# Sixteen Mutants of a Minibinder for a Parachlamydiales Nuclease

The target is the putative pre-16S rRNA nuclease from Parachlamydiales, and the sequence used may be one domain of it: MKTRIIGIDYGMKRIGLAISDETHLIASAIETFEASKKMEETVAALVKRLEEHQKEKGYELKEIVVGFPLKMNGKAGFISDEVTLFAETLSKALSIPIIKWDERLTSVQAERAMMEGSYNRKKRTKKLDQISAVIILQNYLDSKNLII

The binder is a 75-residue minibinder, which starts as: QERIPGSILTYINGYFIAIDENGKYVVVPAKDFFKGKPLFSSKNFKEFKKYLRKLFRNFPPFPRRLLRRFLKILQ

All structures here are computed models, and whether a mutation helps or hurts binding is likewise a prediction that no experiment has checked.

1. What happens when the binder swaps two polar contacts for other rings, in the mutant Y11H/R69F? Y11, on strand 1, hydrogen-bonds to the target's E111 and packs on E111, I135 and Q138. R69, on helix 3, forms a salt bridge with the target's D21, hydrogen-bonds to T23 and lies against L25 and I26. The pair is predicted to be very harmful, so the starting design remains the running best. The model finds no dependable pose, so new contacts can't be read. One likely factor is that phenylalanine has no charge to offer D21.

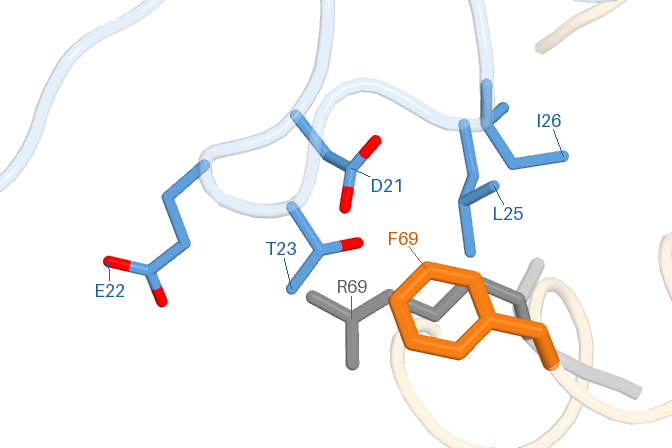
Close-up of R69F on the binder, with the old side chain in gray, the new one in orange and target residues D21, E22, T23, L25 and I26 in blue. Here and below, any dashes link polar atoms that lie close in one sampled model; some don't hold up in repeat predictions, and the text doesn't count them.

2. Can helix 3 take a proline while helix 1 changes too, as in D32L/F33Y/L66P? On helix 1, D32 has no steady target contact and the binder's F33 packs on the target's I131. L66, on helix 3, sits against the target's L25 and I26. By the model, this mutant is far less likely to bind than the running best, which stays unchanged. Again no trustworthy pose emerges. Proline tends to disrupt a helix when placed inside one, which may be part of the trouble, though three mutations came together.

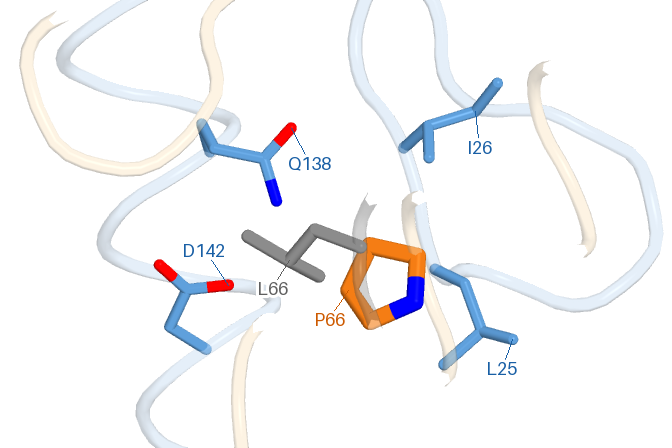
Close-up of L66P on the binder, near target residues L25, I26, Q138 and D142.

3. Does R69 need its charge, or will a smaller polar group do? The mutant K31R/K35I/R69N tests asparagine there, alongside two mutations on helix 1, where K31 packs on the target's M114 and K35 only grazes S118. R69 again starts with its salt bridge to D21 and its hydrogen bond to T23. Predicted affinity falls sharply, and the running best stands. With no reliable pose, the contacts can't assign blame, but asparagine is shorter than arginine and uncharged, so it probably can't replace the link to D21.

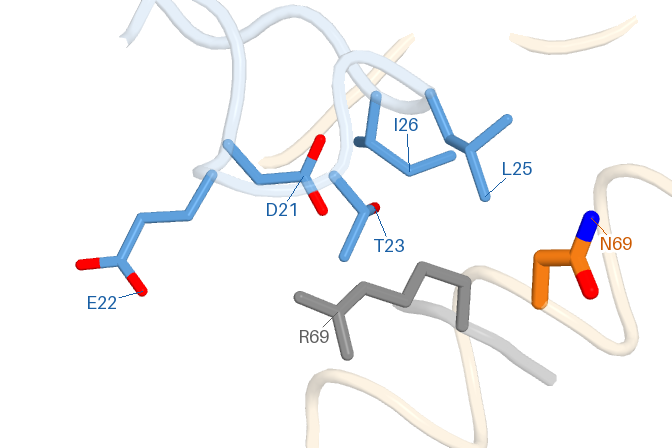
Close-up of R69N on the binder, near target residues D21, E22, T23, L25 and I26.

4. How much can side chains be trimmed, as in T10S/K35R/L66S? T10, on strand 1, uses its side chain to hydrogen-bond to the backbone of the target's A27. K35 barely meets S118, and L66 packs on L25 and I26. The combination is computed to be highly unfavorable and is dropped. No pose can be trusted here either. Serine keeps threonine's hydroxyl and arginine keeps lysine's charge, so L66S is the more drastic change: serine is probably too small to fill leucine's place.

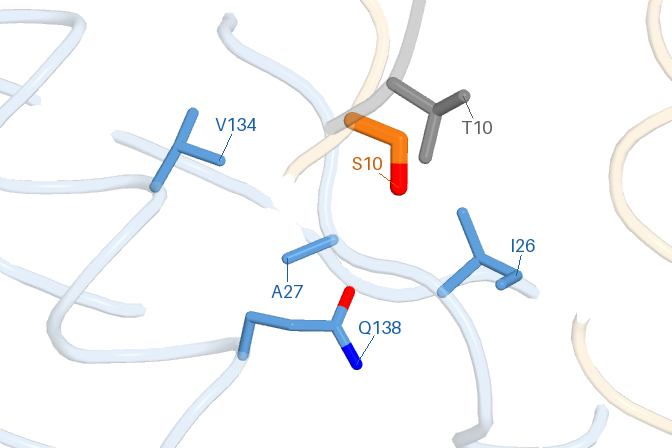
Close-up of T10S on the binder, near target residues I26, A27, V134 and Q138.

5. Would more bulk serve better, as in A30L/L66Y? A30, on helix 1, hardly reaches the target's M115, while L66 covers L25 and I26. The modelled interaction gets weaker, and the running best is kept. This time the pose is readable. L30 gains packing on E111, M114 and M115, but Y66 keeps only L25 and loses I26. The added contacts on helix 1 apparently don't make up for a poorer fit on helix 3, though the two effects aren't separated.

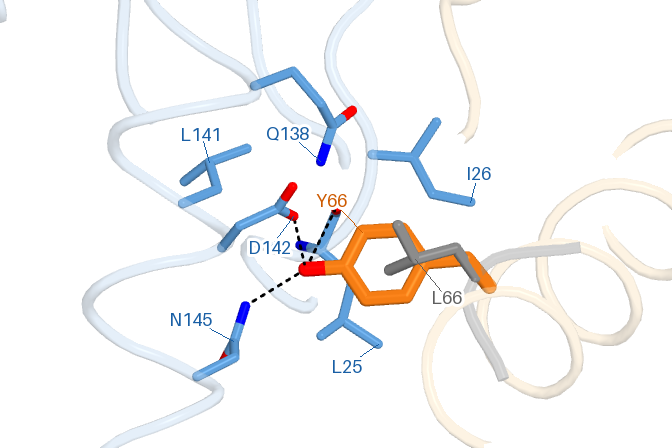
Close-up of L66Y on the binder, near target residues L25, I26, Q138, L141, D142 and N145.

6. What if three contact residues change shape but stay largely greasy, as in I12M/F34M/R65W? I12, on strand 1, just touches the target's I26. F34, on helix 1, packs on M115, Y119 and I131, and R65, on helix 3, packs on L25. The mutant is predicted to be severely harmful, and nothing is carried forward. No dependable pose remains, and the starting contacts don't explain so large a drop, since methionine and tryptophan can both pack against greasy surfaces.

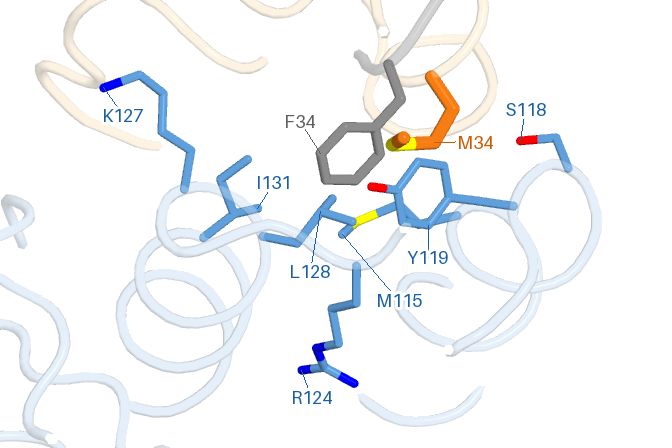
Close-up of F34M on the binder, near target residues M115, S118, Y119, R124, K127, L128 and I131.

7. Can strand 1 be rewritten at three places, as in G6S/T10E/Y11I? G6, in the loop before the strand, makes a backbone hydrogen bond to the target's K127. T10 bonds to the backbone of A27, and Y11 bonds to E111 while packing on I135 and Q138. The model makes this mutant much less likely to bind, so the running best holds. It offers no settled pose. Isoleucine lacks tyrosine's broad ring, which may leave I135 and Q138 poorly covered, but the other two mutations could matter as much.

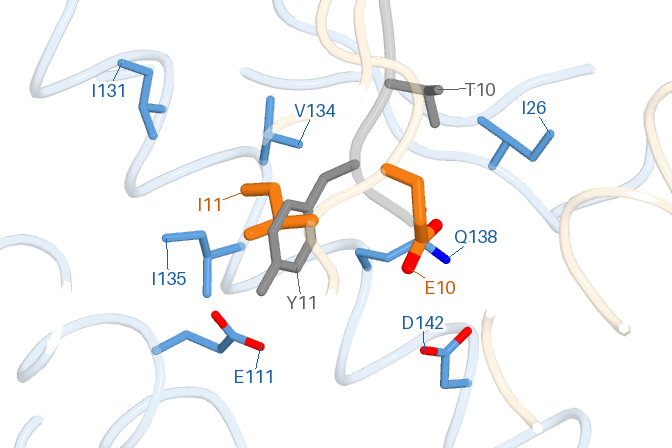
Close-up of T10E and Y11I on the binder, near target residues I26, E111, I131, V134, I135, Q138 and D142.

8. Does a greasy residue at position 10 work beside two polar ones, as in T10I/Y11N/L66K? The old residues are the same T10, Y11 and L66, touching A27, the E111 to Q138 patch, and L25 with I26. Predicted affinity drops heavily, and all three mutations are discarded. The pose is again unreliable. Asparagine is small and has no ring, so it likely gives up much of Y11's packing, yet the result can't be pinned on any one mutation.

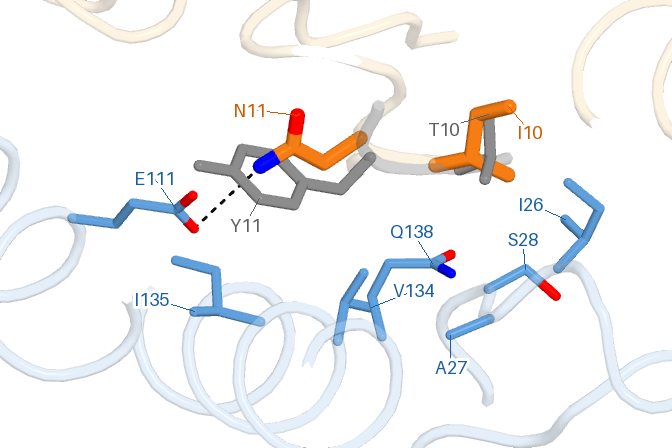
Close-up of T10I and Y11N on the binder, near target residues I26, A27, S28, E111, V134, I135 and Q138.

9. What if a charge appears on strand 1 as another leaves helix 3, in I8K/R69L? I8 pairs backbone to backbone with the target's A29 and packs on I131 and V134. R69 holds D21 and T23. The pair is computed to be strongly unfavorable, leaving the running best in place. No firm pose results. Lysine's charge probably sits badly beside the greasy I131 and V134, while leucine can't form the salt bridge to D21.

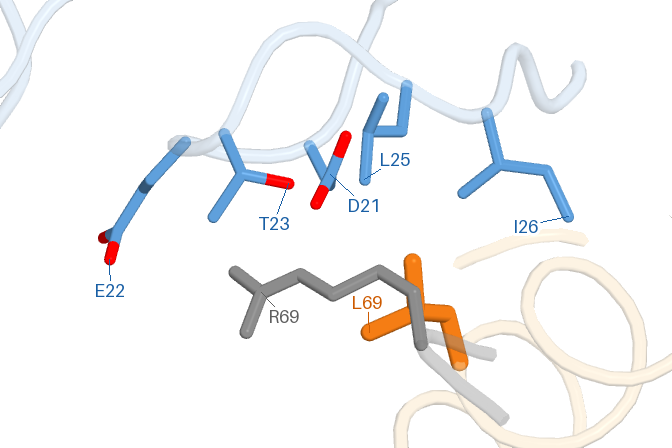
Close-up of R69L on the binder, near target residues D21, E22, T23, L25 and I26.

10. Could an arginine make more of E111, as in L9Q/Y11R? L9, on strand 1, makes a backbone hydrogen bond to the target's S28, and Y11 contacts E111, I135 and Q138. The mutant is predicted to be harmful, so it goes no further. Q9 keeps the backbone bond, and R11 does gain a salt bridge with E111, but the packing on I135 and Q138 is gone. The new charge pair probably doesn't repay that loss.

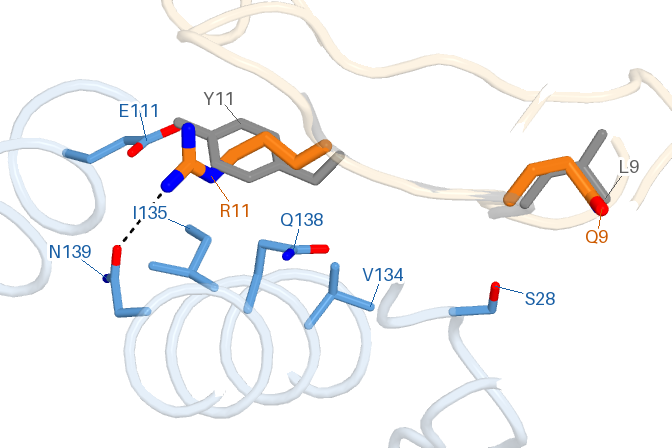
Close-up of L9Q and Y11R on the binder, near target residues S28, E111, V134, I135, Q138 and N139.

11. What does T10I do alongside F34L and L66Q? T10 bonds to the backbone of A27, F34 packs on M115, Y119 and I131, and L66 packs on L25 and I26. The modelled interaction gets stronger, and T10I/F34L/L66Q becomes the running best. I10 packs on I26 and S28, while L34 keeps only M115. Q66 still packs on I26 and adds hydrogen bonds to D142 and the backbone of L25. Elsewhere, L9 takes up backbone pairing with A29, I12 packs on I26, and G6 and I8 lose their backbone bonds. Q66's mix of packing and hydrogen bonding may help, but no variant isolates it.

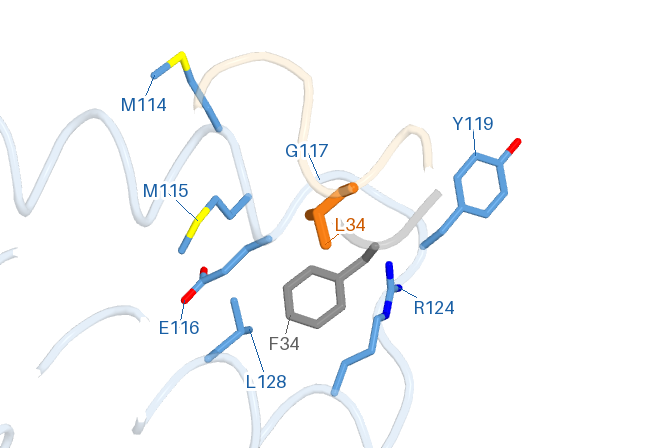
Close-up of F34L on the binder, near target residues M114, M115, E116, G117, Y119, R124 and L128.

12. Does Y11 need its hydroxyl? The mutant I4L/Y11F/L34F removes it, restores phenylalanine on helix 1, and changes I4, a loop residue without steady target contact. Before the change, Y11 bonds to E111 and packs on I135 and Q138, and L34 packs on M115. The model calls the mutant harmless, with affinity about level, so the running best is retained. The pose shifts: F11 packs on Q138 alone, F34 meets M114 and Y119, and F16 and K31 lose contacts with M115 and M114. The bond to E111 may therefore be dispensable, at least in this combination.

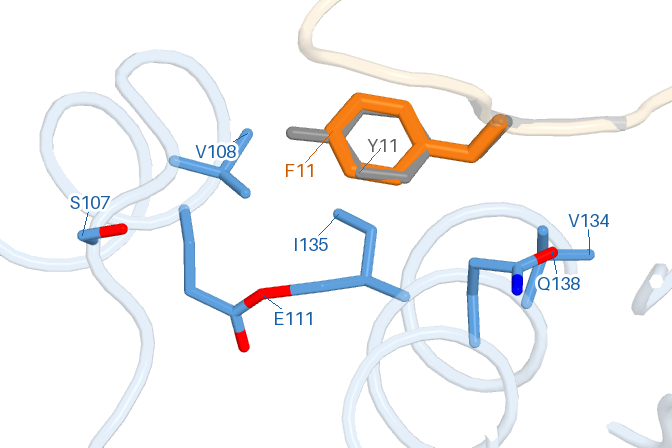
Close-up of Y11F on the binder, near target residues S107, V108, E111, V134, I135 and Q138.

13. Is there room for a large ring at position 9, in I4H/L9W/Y11N? I4 still has no steady contact. L9 pairs with the backbone of A29 and packs on A29 and I131, while Y11 covers E111, I135 and Q138. The mutant is predicted to be very harmful and is set aside. W9 and N11 only skim the residues around them, and H4 touches nothing steadily. Tryptophan is probably too bulky to sit as leucine does, and asparagine too small to cover tyrosine's patch.

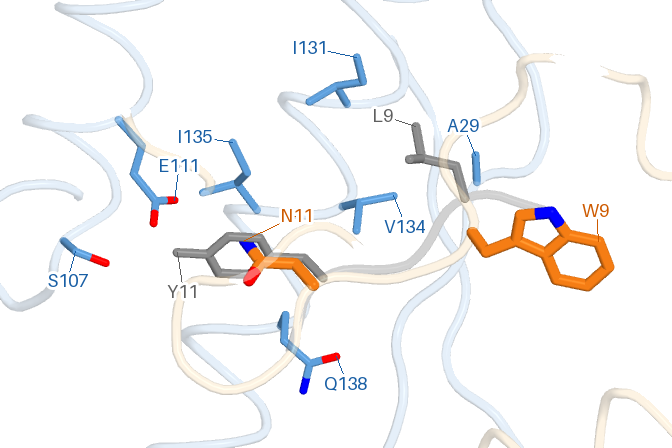
Close-up of L9W and Y11N on the binder, near target residues A29, S107, E111, I131, V134, I135 and Q138.

14. Can Q66 become a ring again while helix 1 gains a negative charge, in R3H/F33E/Q66Y? R3, in a loop, has no steady contact. The binder's F33 packs on I131, and Q66 bonds to D142 and the backbone of L25 while packing on I26. By the model, binding becomes far less likely, and the running best stays. No pose is dependable. Glutamate's charge is likely a poor substitute for a greasy ring against I131, though Q66Y may also contribute.

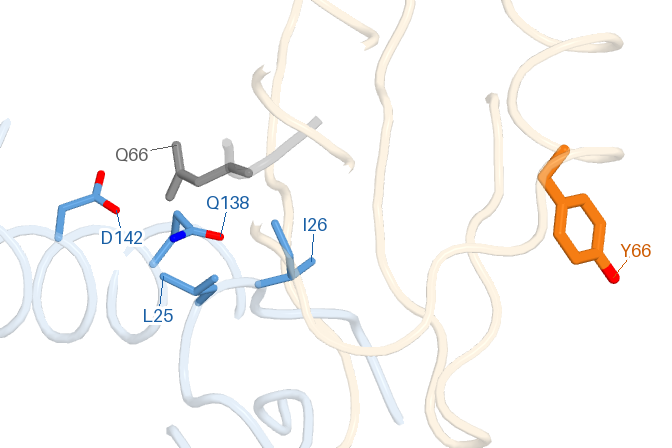
Close-up of Q66Y on the binder, laid onto the earlier design's pose, near target residues L25, I26, Q138 and D142.

15. Does the running best depend on Q66's polar end? I4S/Q66L puts leucine back and alters I4, which has no steady contact. Q66 begins with its bonds to D142 and the backbone of L25, plus packing on I26. Predicted affinity falls steeply, so Q66 stays. L66 packs on both L25 and I26 but can't make the hydrogen bonds, and I12 loses its packing on I26. Those missing bonds are a plausible cause, although I4S came along too.

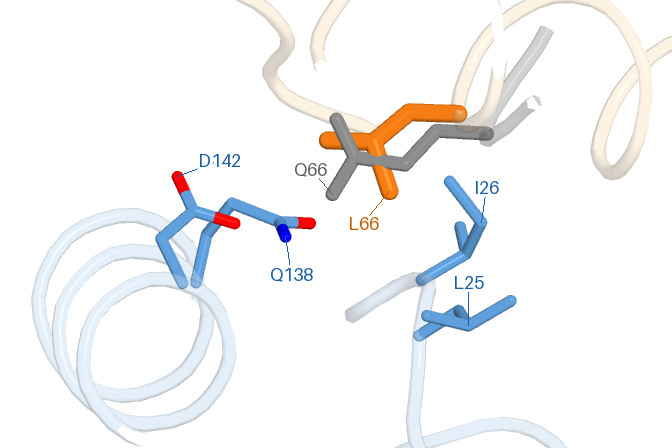
Close-up of Q66L on the binder, near target residues L25, I26, Q138 and D142.

16. What does a negative charge on strand 2 do, in I8M/A18E? In the running best, neither I8 on strand 1 nor A18 on strand 2 has a steady target contact. The mutant is computed to be favorable and becomes the running best, carrying both mutations forward. E18 forms a salt bridge with the target's K127, while M8 barely meets S28. L34 gains packing on L128, but F16 and K31 lose M115 and M114. The new pairing of opposite charges is the likeliest reason, though I8M isn't tested apart from it.

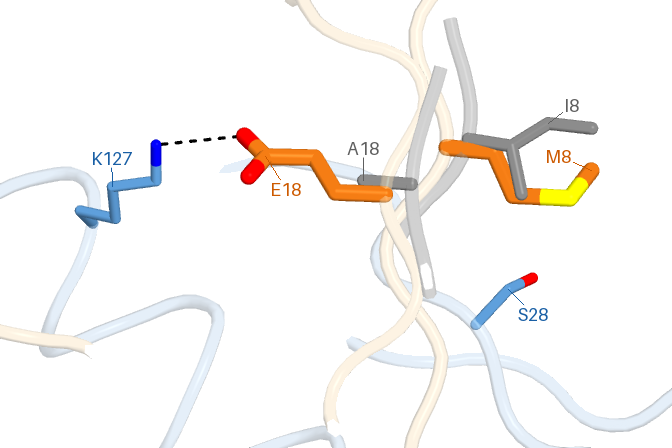
Close-up of I8M and A18E on the binder, near target residues S28 and K127.

The last mutant is the overall best, and is predicted to bind far better than the starting design. It carries I8M, T10I, A18E, F34L and L66Q: QERIPGSMLIYINGYFIEIDENGKYVVVPAKDFLKGKPLFSSKNFKEFKKYLRKLFRNFPPFPRRQLRRFLKILQ

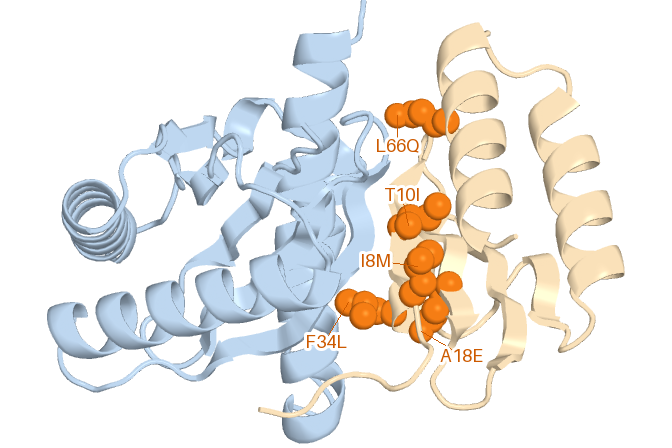
The whole final complex, with the target in pale blue, the binder in pale orange, and the side chains that differ from the start as orange spheres.

What does this target want from a binder? On helix 3, the predictions favor arginine at 69, reaching D21 while packing on L25 and I26. Phenylalanine, asparagine and leucine all fare badly there, always with other mutations. At 66 they favor glutamine, which both packs and hydrogen-bonds; proline, serine, tyrosine, lysine and a return to leucine all sit in losing mutants. F62, never varied, packs on L25, D142, N145 and L146.

On strand 1, they favor a greasy residue at 10, against I26 and S28, though T10I also appears in one losing mutant. Position 11 seems to want a large ring over I135 and Q138: phenylalanine roughly holds level, while histidine, isoleucine, asparagine and arginine appear only in losing mutants. Leucine at 9 suits the pairing with A29 better than glutamine or tryptophan seems to.

On helix 1, a greasy ring at 33 is the safer choice against I131, and leucine or phenylalanine appears workable at 34. On strand 2, glutamate at 18 can meet K127. What the predictions advise against is losing the charge that faces D21, placing a charge against the greasy I131 and V134, and trading broad packing for a single new salt bridge.